Side-chain variants of a minibinder against a phage lysozyme

The surface this binder covers on its target, a phage lysozyme from Enterobacterales, is mostly helical and mixes exposed aromatic and aliphatic side chains with polar and charged ones. All structures and outcomes here are computed predictions, and no binding has been measured.

Target sequence: MCATPEIWAAMKVCNGPRQDILISMAYQMGVKGLAKFANTLAFITAGNYTGAAAGMLTSTWAQQTPARAKRHAEVMRTGSFVAYQSVF

Starting binder, 92 residues: SASEISSEELLKVLEYLRKKQGKKLDKAYLAIFSDPGNIYLFRIMLRELSLAKSKKARKKVVKKYVKKFAKAGVNVKPEDFEDLDDYDFDDN

In silico complex, binder last:
């Protein structure tokens, strides 16, 4: 199963930390599960990382794992692992 | 030249691992991929594995990174990475 065009479009505009957020989500929910985040992926592709982060937090995934989703969303918003450095 | 594998290659590795694991994801990989900082360490591990051309060299890489993951707070064992033994890193 290959990543969708929408996932690759988003991946291409991301720096390393943001790419790792997408990869973390793809492992946890599968490429098909990540592809369902259509609005979030479109926000990323447009460079609207704040909108993408907000979209991630409104998901069932965020409801089930809220602390993880909050940390992932903050890395998406900022493009930096600083939020994860504070929990190590 | 990069010290870690690309996101394109990492997605191929992840799909391979998910296919091998089936419906129940391996706890070690779940722990690694639940934290993006650990994913970066895993990318570097995969780069070194792709360059290791013998079973002995691969075991050395795995042992090295088990220690590094432990320092990052992720408890993994060398056995947790055995599924990677059959992955073809030479496929660019």
């Amino acid at each position: 199963m290959c990543a969708t065009p929408e996932i690759w479009a988003a991946m291409k505009v991301c720096n390393g930390p943001r790419q790792d957020i997408l990869i973390s989500m793809a492992y946890q929910m599968g490429v098909k599960g990540l592809a369902k985040f259509a609005n979030t992926l479109a926000f990323i592709t447009a460079g609207n990382y704040t909108g993408a982060a907000a979209g991630m937090l409104t998901s069932t995934w965020a409801q089930q794992t809220p602390a993880r989703a909050k940390r992932h969303a903050e890395v998406m918003r900022t493009g930096s692992f600083v939020a994860y450095q504070s929990v190590f | 030249s990069a010290s870690e594998i690309s996101s394109e290659e990492l997605l191929k590795v992840l799909e391979y691992l998910r296919k091998k694991q089936g419906k129940k994801l391996d706890k070690a990989y779940l722990a690694i991929f639940s934290d993006p900082g650990n994913i970066y360490l895993f990318r570097i591990m995969l780069r070194e594995l792709s360059l290791a051309k013998s079973k002995k060299a691969r075991k050395k890489v795995v042992k090295k990174y088990v220690k590094k993951f432990a320092k990052a707070g992720v408890n993994v064992k060398p056995e947790d990475f055995e599924d990677l033994d059959d992955y073809d890193f030479d496929d660019n």

The binder's first helix lies across target Trp8, Ile23 and Tyr27. Its second helix also meets Tyr27, and its third reaches target Asp20 and Phe81. Each variant is made from, and compared with, the best design so far, called the reference.

1. Binder Leu30, in the second helix, rests against target Tyr27. What happens on mutating leucine 30 to aspartate? Result: The mutation is predicted to be beneficial, and this variant becomes the reference. Asp30 still touches Tyr27 and adds a hydrogen bond to it, while binder Gln21 and Tyr29 lose their contacts with that residue and binder Phe33 gains target Ile23. A short polar side chain seems to suit this spot.

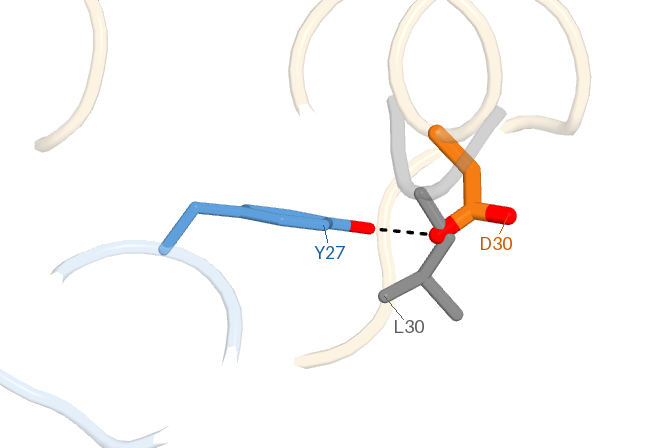
Leucine 30 to aspartate beside target Tyr27, with the old side chain in gray, the new one in orange and the target in blue. In every panel, a dashed line is a polar contact in that particular model; some don't hold up in repeat predictions, and the text doesn't count them.

2. Binder Ser34, also in the second helix, only grazes target Ser24, Tyr27, Arg68 and His72. Does changing serine 34 to alanine matter? Result: The change is predicted to be neutral, so the reference stands. Alanine makes similarly faint contacts, which suggests that the hydroxyl contributes little.

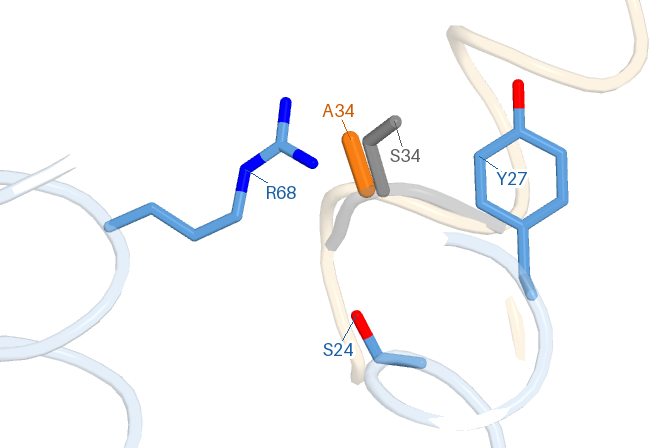
Serine 34 to alanine, with target Ser24, Tyr27 and Arg68.

3. Binder Asp30 lies against target Tyr27 and hydrogen bonds to it. How does aspartate 30 to isoleucine fare? Result: The modelled interaction gets much weaker, and Asp30 stays. Isoleucine hardly reaches Tyr27. Its branched, nonpolar side chain cannot hydrogen bond and apparently offers little packing in exchange.

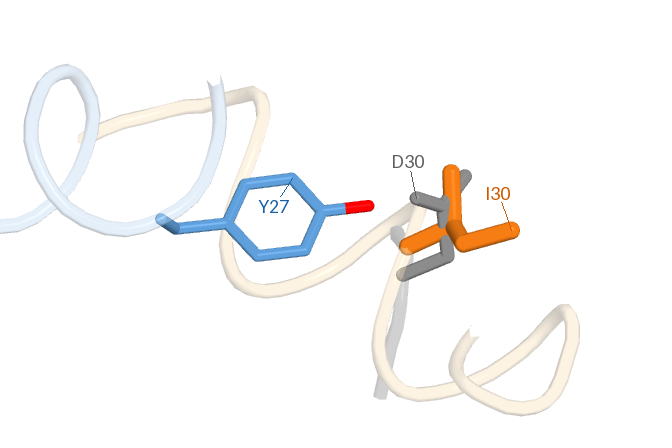
Aspartate 30 to isoleucine, next to target Tyr27.

4. Binder Lys71, in the fourth helix, has no lasting contact with the target. What follows from mutating lysine 71 to phenylalanine? Result: The calculation has no clear preference, and the reference is kept. Binder Glu15 picks up target Met1, but the new ring finds no partner, probably because it is too far from the interface.

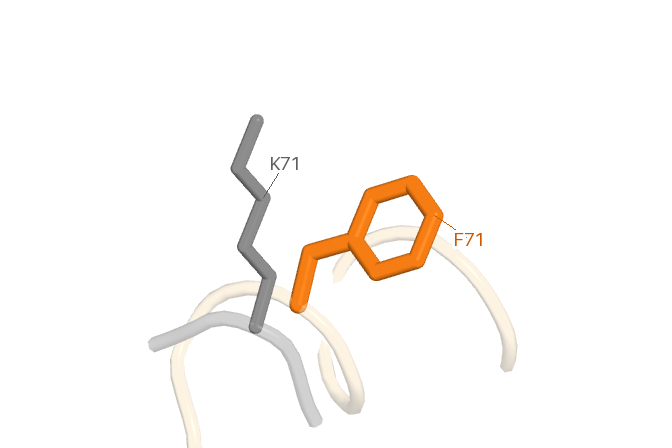
Lysine 71 to phenylalanine, with no target residue near enough to draw.

5. Binder Asp35, in the loop after the second helix, brushes target Ser24 and Tyr84. What about aspartate 35 to leucine? Result: The modelled interaction is about as strong as before, so Asp35 remains. Leucine settles against Tyr84 while binder Pro36 loses target Asp20, and the two changes may cancel.

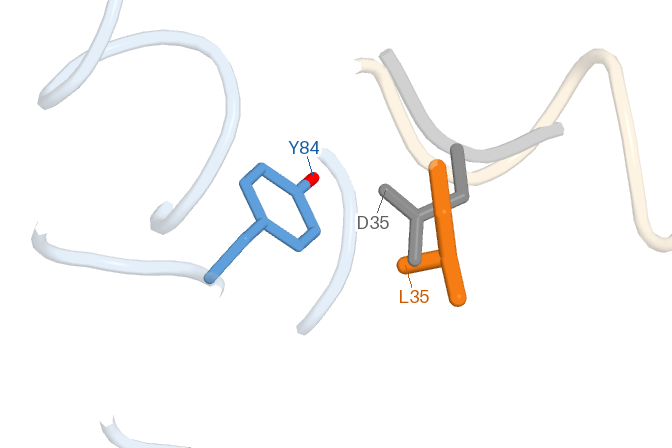
Aspartate 35 to leucine, near target Tyr84.

6. Binder Leu10, in the first helix, touches target Ile23. What does enlarging leucine 10 to phenylalanine do? Result: This variant is predicted to be neutral and is set aside. The ring touches Ile23 too. Binder Leu14 gains that same residue as binder Phe33 loses it, and binder Asp30 trades target Tyr27 for a salt bridge with target Arg68. The contacts seem to be redistributed without net gain.

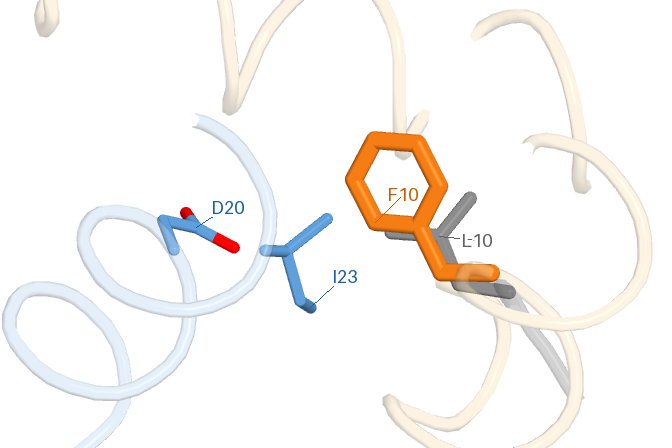
Leucine 10 to phenylalanine, with target Asp20 and Ile23.

7. Binder Gly37, in the third helix, makes only slight contact with target Phe81. How does adding a side chain, glycine 37 to methionine, turn out? Result: It is neither favored nor disfavored by the calculation, and glycine stays. Methionine lies against target Phe81 and Tyr84, but binder Ile39 loses target Ile23, which may offset the added packing.

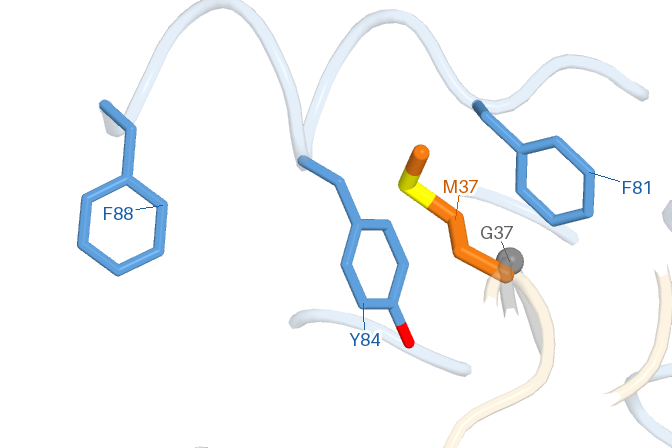
Glycine 37 to methionine, with target Phe81, Tyr84 and Phe88.

8. Binder Leu84, in the fifth helix, has no regular partner on the target. Does leucine 84 to phenylalanine make a difference? Result: The predicted effect is neutral, leaving the reference in place. Phenylalanine also stays clear of the target, which probably explains the outcome, although binder Pro36 loses touch with target Asp20.

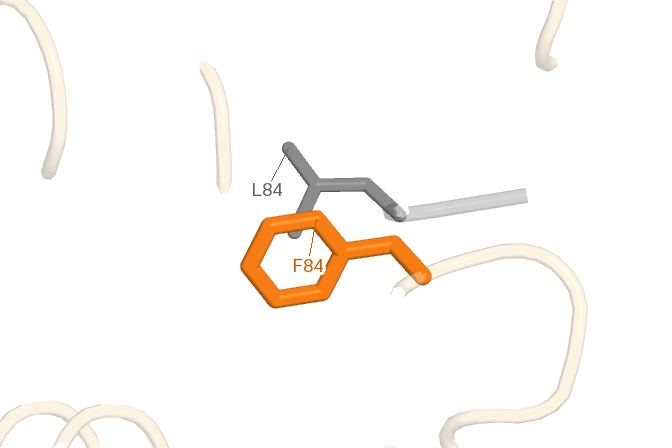
Leucine 84 to phenylalanine, with no target residue within drawing range.

9. Binder Phe33, in the second helix, presses on target Ile23 and Tyr27, and its backbone hydrogen bonds to target Ser24. What comes of phenylalanine 33 to aspartate? Result: The mutation is predicted to be strongly deleterious and is dropped. The binder can no longer be placed reliably, so its new contacts are unknown. A likely cause is that a small charged group cannot cover the nonpolar surface under the ring.

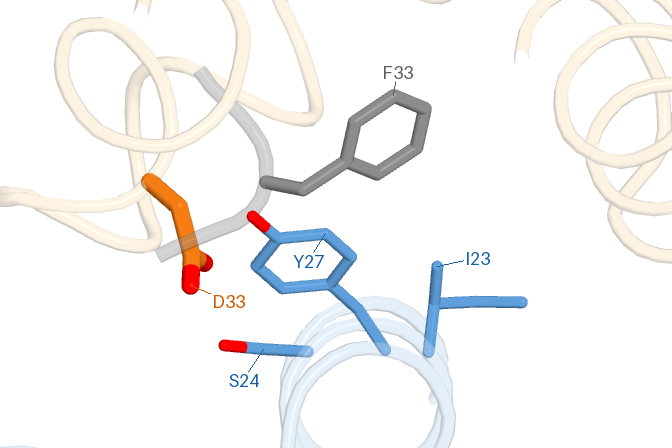
Phenylalanine 33 to aspartate, with the variant laid onto the reference's pose beside target Ile23, Ser24 and Tyr27.

10. Binder Lys71 still sits apart from the target. What if the mutation is lysine 71 to tryptophan? Result: The modelled interaction is essentially unchanged, and lysine is retained. Tryptophan makes no consistent target contact. Elsewhere, binder Glu15 and Tyr40 gain target Met1 and Phe88 respectively, and binder Ser7 loses target Met11. As with phenylalanine, the position seems too remote to matter.

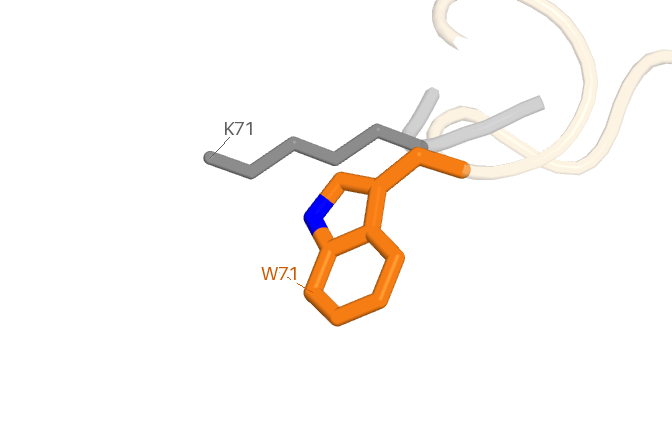
Lysine 71 to tryptophan, with no target residue close enough to show.

11. Binder Glu15, in the first helix, just skims target Cys2 in the reference. What is the effect of glutamate 15 to glutamine? Result: The modelled interaction gets stronger, making this the new reference. Gln15 hydrogen bonds to the backbone of target Met1 and touches target Val31. An amide can donate a hydrogen bond where a carboxylate cannot, and it tolerates nonpolar neighbors better, which may explain the gain. Among other shifts, binder Leu14 gains target Ile23 and Ala26, and binder Asp30 leaves target Tyr27.

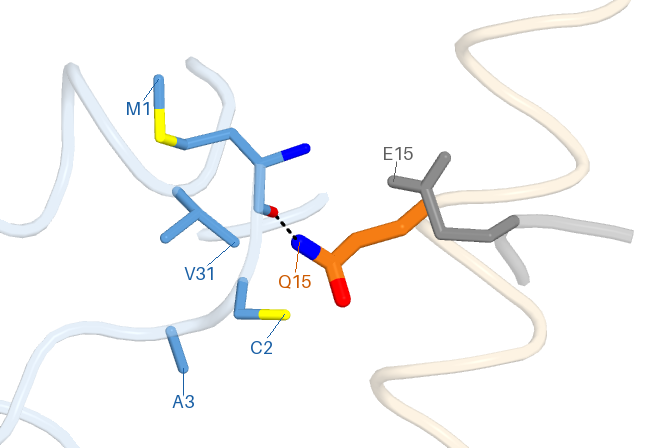
Glutamate 15 to glutamine, with target Met1, Cys2, Ala3 and Val31.

12. Binder Asp30 now forms a salt bridge with target Arg68. What does lengthening aspartate 30 to glutamate bring? Result: It is heavily disfavored by the calculation, so aspartate is kept. Glutamate rests on target Tyr27 without the salt bridge, and binder Leu14 and Gln15 both lose packing contacts. Since the charge is the same, the extra methylene probably misplaces the carboxylate.

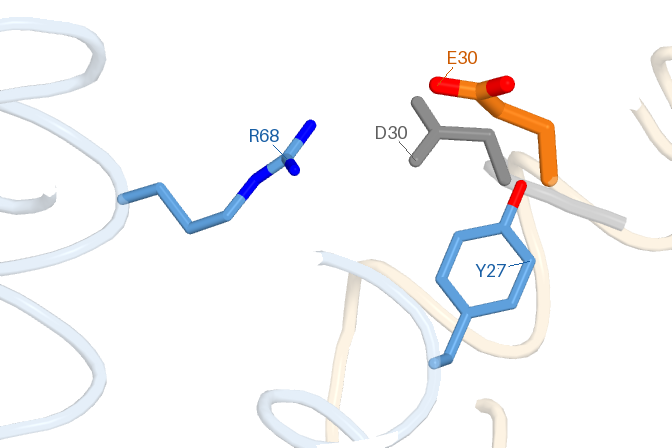
Aspartate 30 to glutamate, with target Tyr27 and Arg68.

13. Binder Leu14, in the first helix, contacts target Ile23, Ala26 and Tyr27. How does shortening leucine 14 to valine play out? Result: The mutation is favored by the calculation and joins the reference. Valine keeps Ala26 and Tyr27 but gives up Ile23, as does binder Ile39, while binder Leu11 gains target Met11. The contacts alone do not explain the improvement, though a smaller side chain may let the helix sit more comfortably.

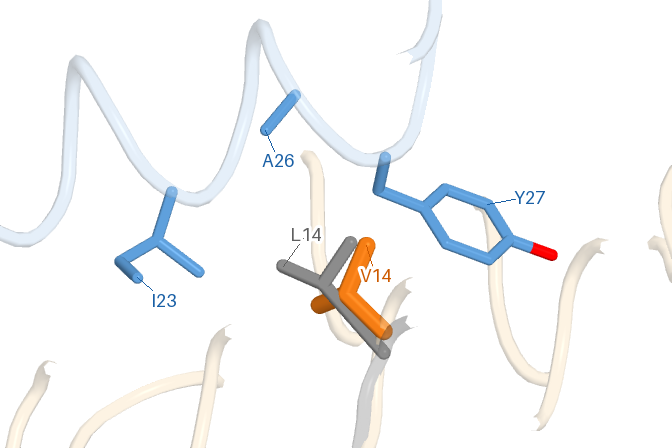
Leucine 14 to valine, with target Ile23, Ala26 and Tyr27.

14. Binder Phe33 still covers target Ile23 and Tyr27, with its backbone bonded to target Ser24. Where does phenylalanine 33 to lysine lead? Result: The calculation strongly disfavors it, and Phe33 stays. No trustworthy arrangement of the complex emerges. With both charges faring badly here, the loss of the large nonpolar ring is the likely common cause.

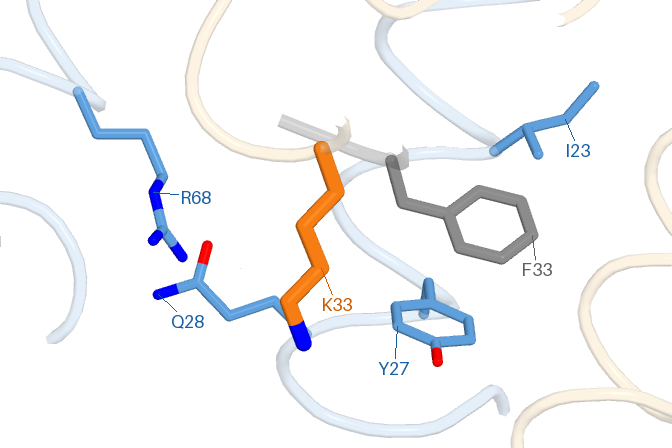
Phenylalanine 33 to lysine, with target Ile23, Tyr27, Gln28 and Arg68.

15. Binder Asp30 remains paired with target Arg68. What happens with the similarly sized replacement aspartate 30 to asparagine? Result: The modelled interaction gets weaker, and the reference holds. Asparagine only grazes target Tyr27 and Arg68, and has no charge for a salt bridge. Taken with leucine, isoleucine and glutamate, this suggests that the position needs both short reach and negative charge.

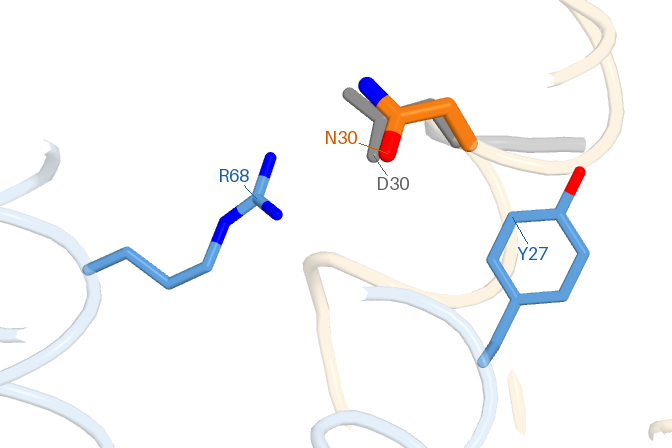
Aspartate 30 to asparagine, beside target Tyr27 and Arg68.

16. Binder Arg43, in the third helix, makes a salt bridge with target Asp20. How does arginine 43 to tyrosine compare? Result: It is predicted to be highly deleterious, so arginine remains. Tyrosine has no persistent contact with the target, and binder Ser7 loses target Met11. The missing charge pair probably accounts for most of the decline.

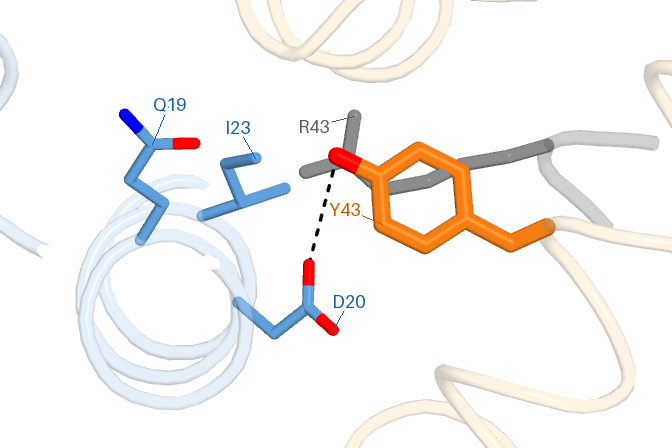
Arginine 43 to tyrosine, with target Gln19, Asp20 and Ile23.

17. Binder Ser7, in the first helix, touches target Met11 and hydrogen bonds to target Gln19. What should we expect from serine 7 to leucine? Result: The variant is disfavored by the calculation and is not carried forward. Leucine contacts target Trp8, Met11, Gln19 and Ile23, but the hydrogen bond is gone. The wider packing apparently fails to replace it, or the added bulk may crowd the site.

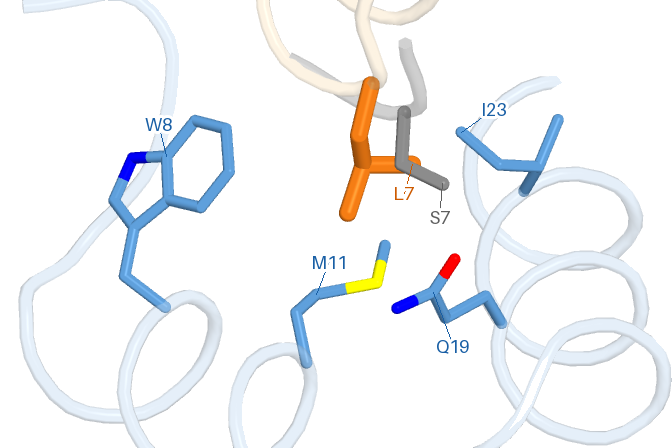
Serine 7 to leucine, with target Trp8, Met11, Gln19 and Ile23.

The best design overall is variant 13, which combines leucine 30 to aspartate, glutamate 15 to glutamine and leucine 14 to valine. The calculation favors it by a wide margin over the start, and its interface is predicted with confidence.

Final binder: SASEISSEELLKVVQYLRKKQGKKLDKAYDAIFSDPGNIYLFRIMLRELSLAKSKKARKKVVKKYVKKFAKAGVNVKPEDFEDLDDYDFDDN

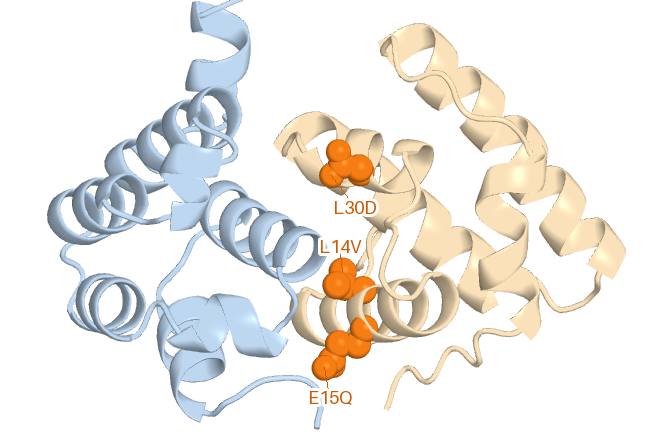
The whole final complex, with the target in pale blue, the binder in pale orange and the side chains that differ from the start as orange spheres.

What, then, does this target want from a binder? The predictions favor nonpolar cover over target Ile23, Ala26 and Tyr27, provided by an aromatic ring at binder position 33, leucines at 10 and 11, and a compact valine at 14. Around that patch they favor closely matched polar partners: binder Asp30 for target Arg68, binder Arg43 for target Asp20, binder Ser7 for target Gln19, and the neutral amide of binder Gln15 for the target's N-terminal backbone, at Cys2 in the final model. Binder Arg18 and Gln21 also hydrogen bond to target Tyr27, though no variant tests them.

On the binder, the predictions argue against a charge at 33, a longer acid or an uncharged residue at 30, giving up the positive charge at 43, and nonpolar bulk at 7. Larger hydrophobic side chains at 10, 35 and 37, or away from the interface at 71 and 84, bring no predicted gain.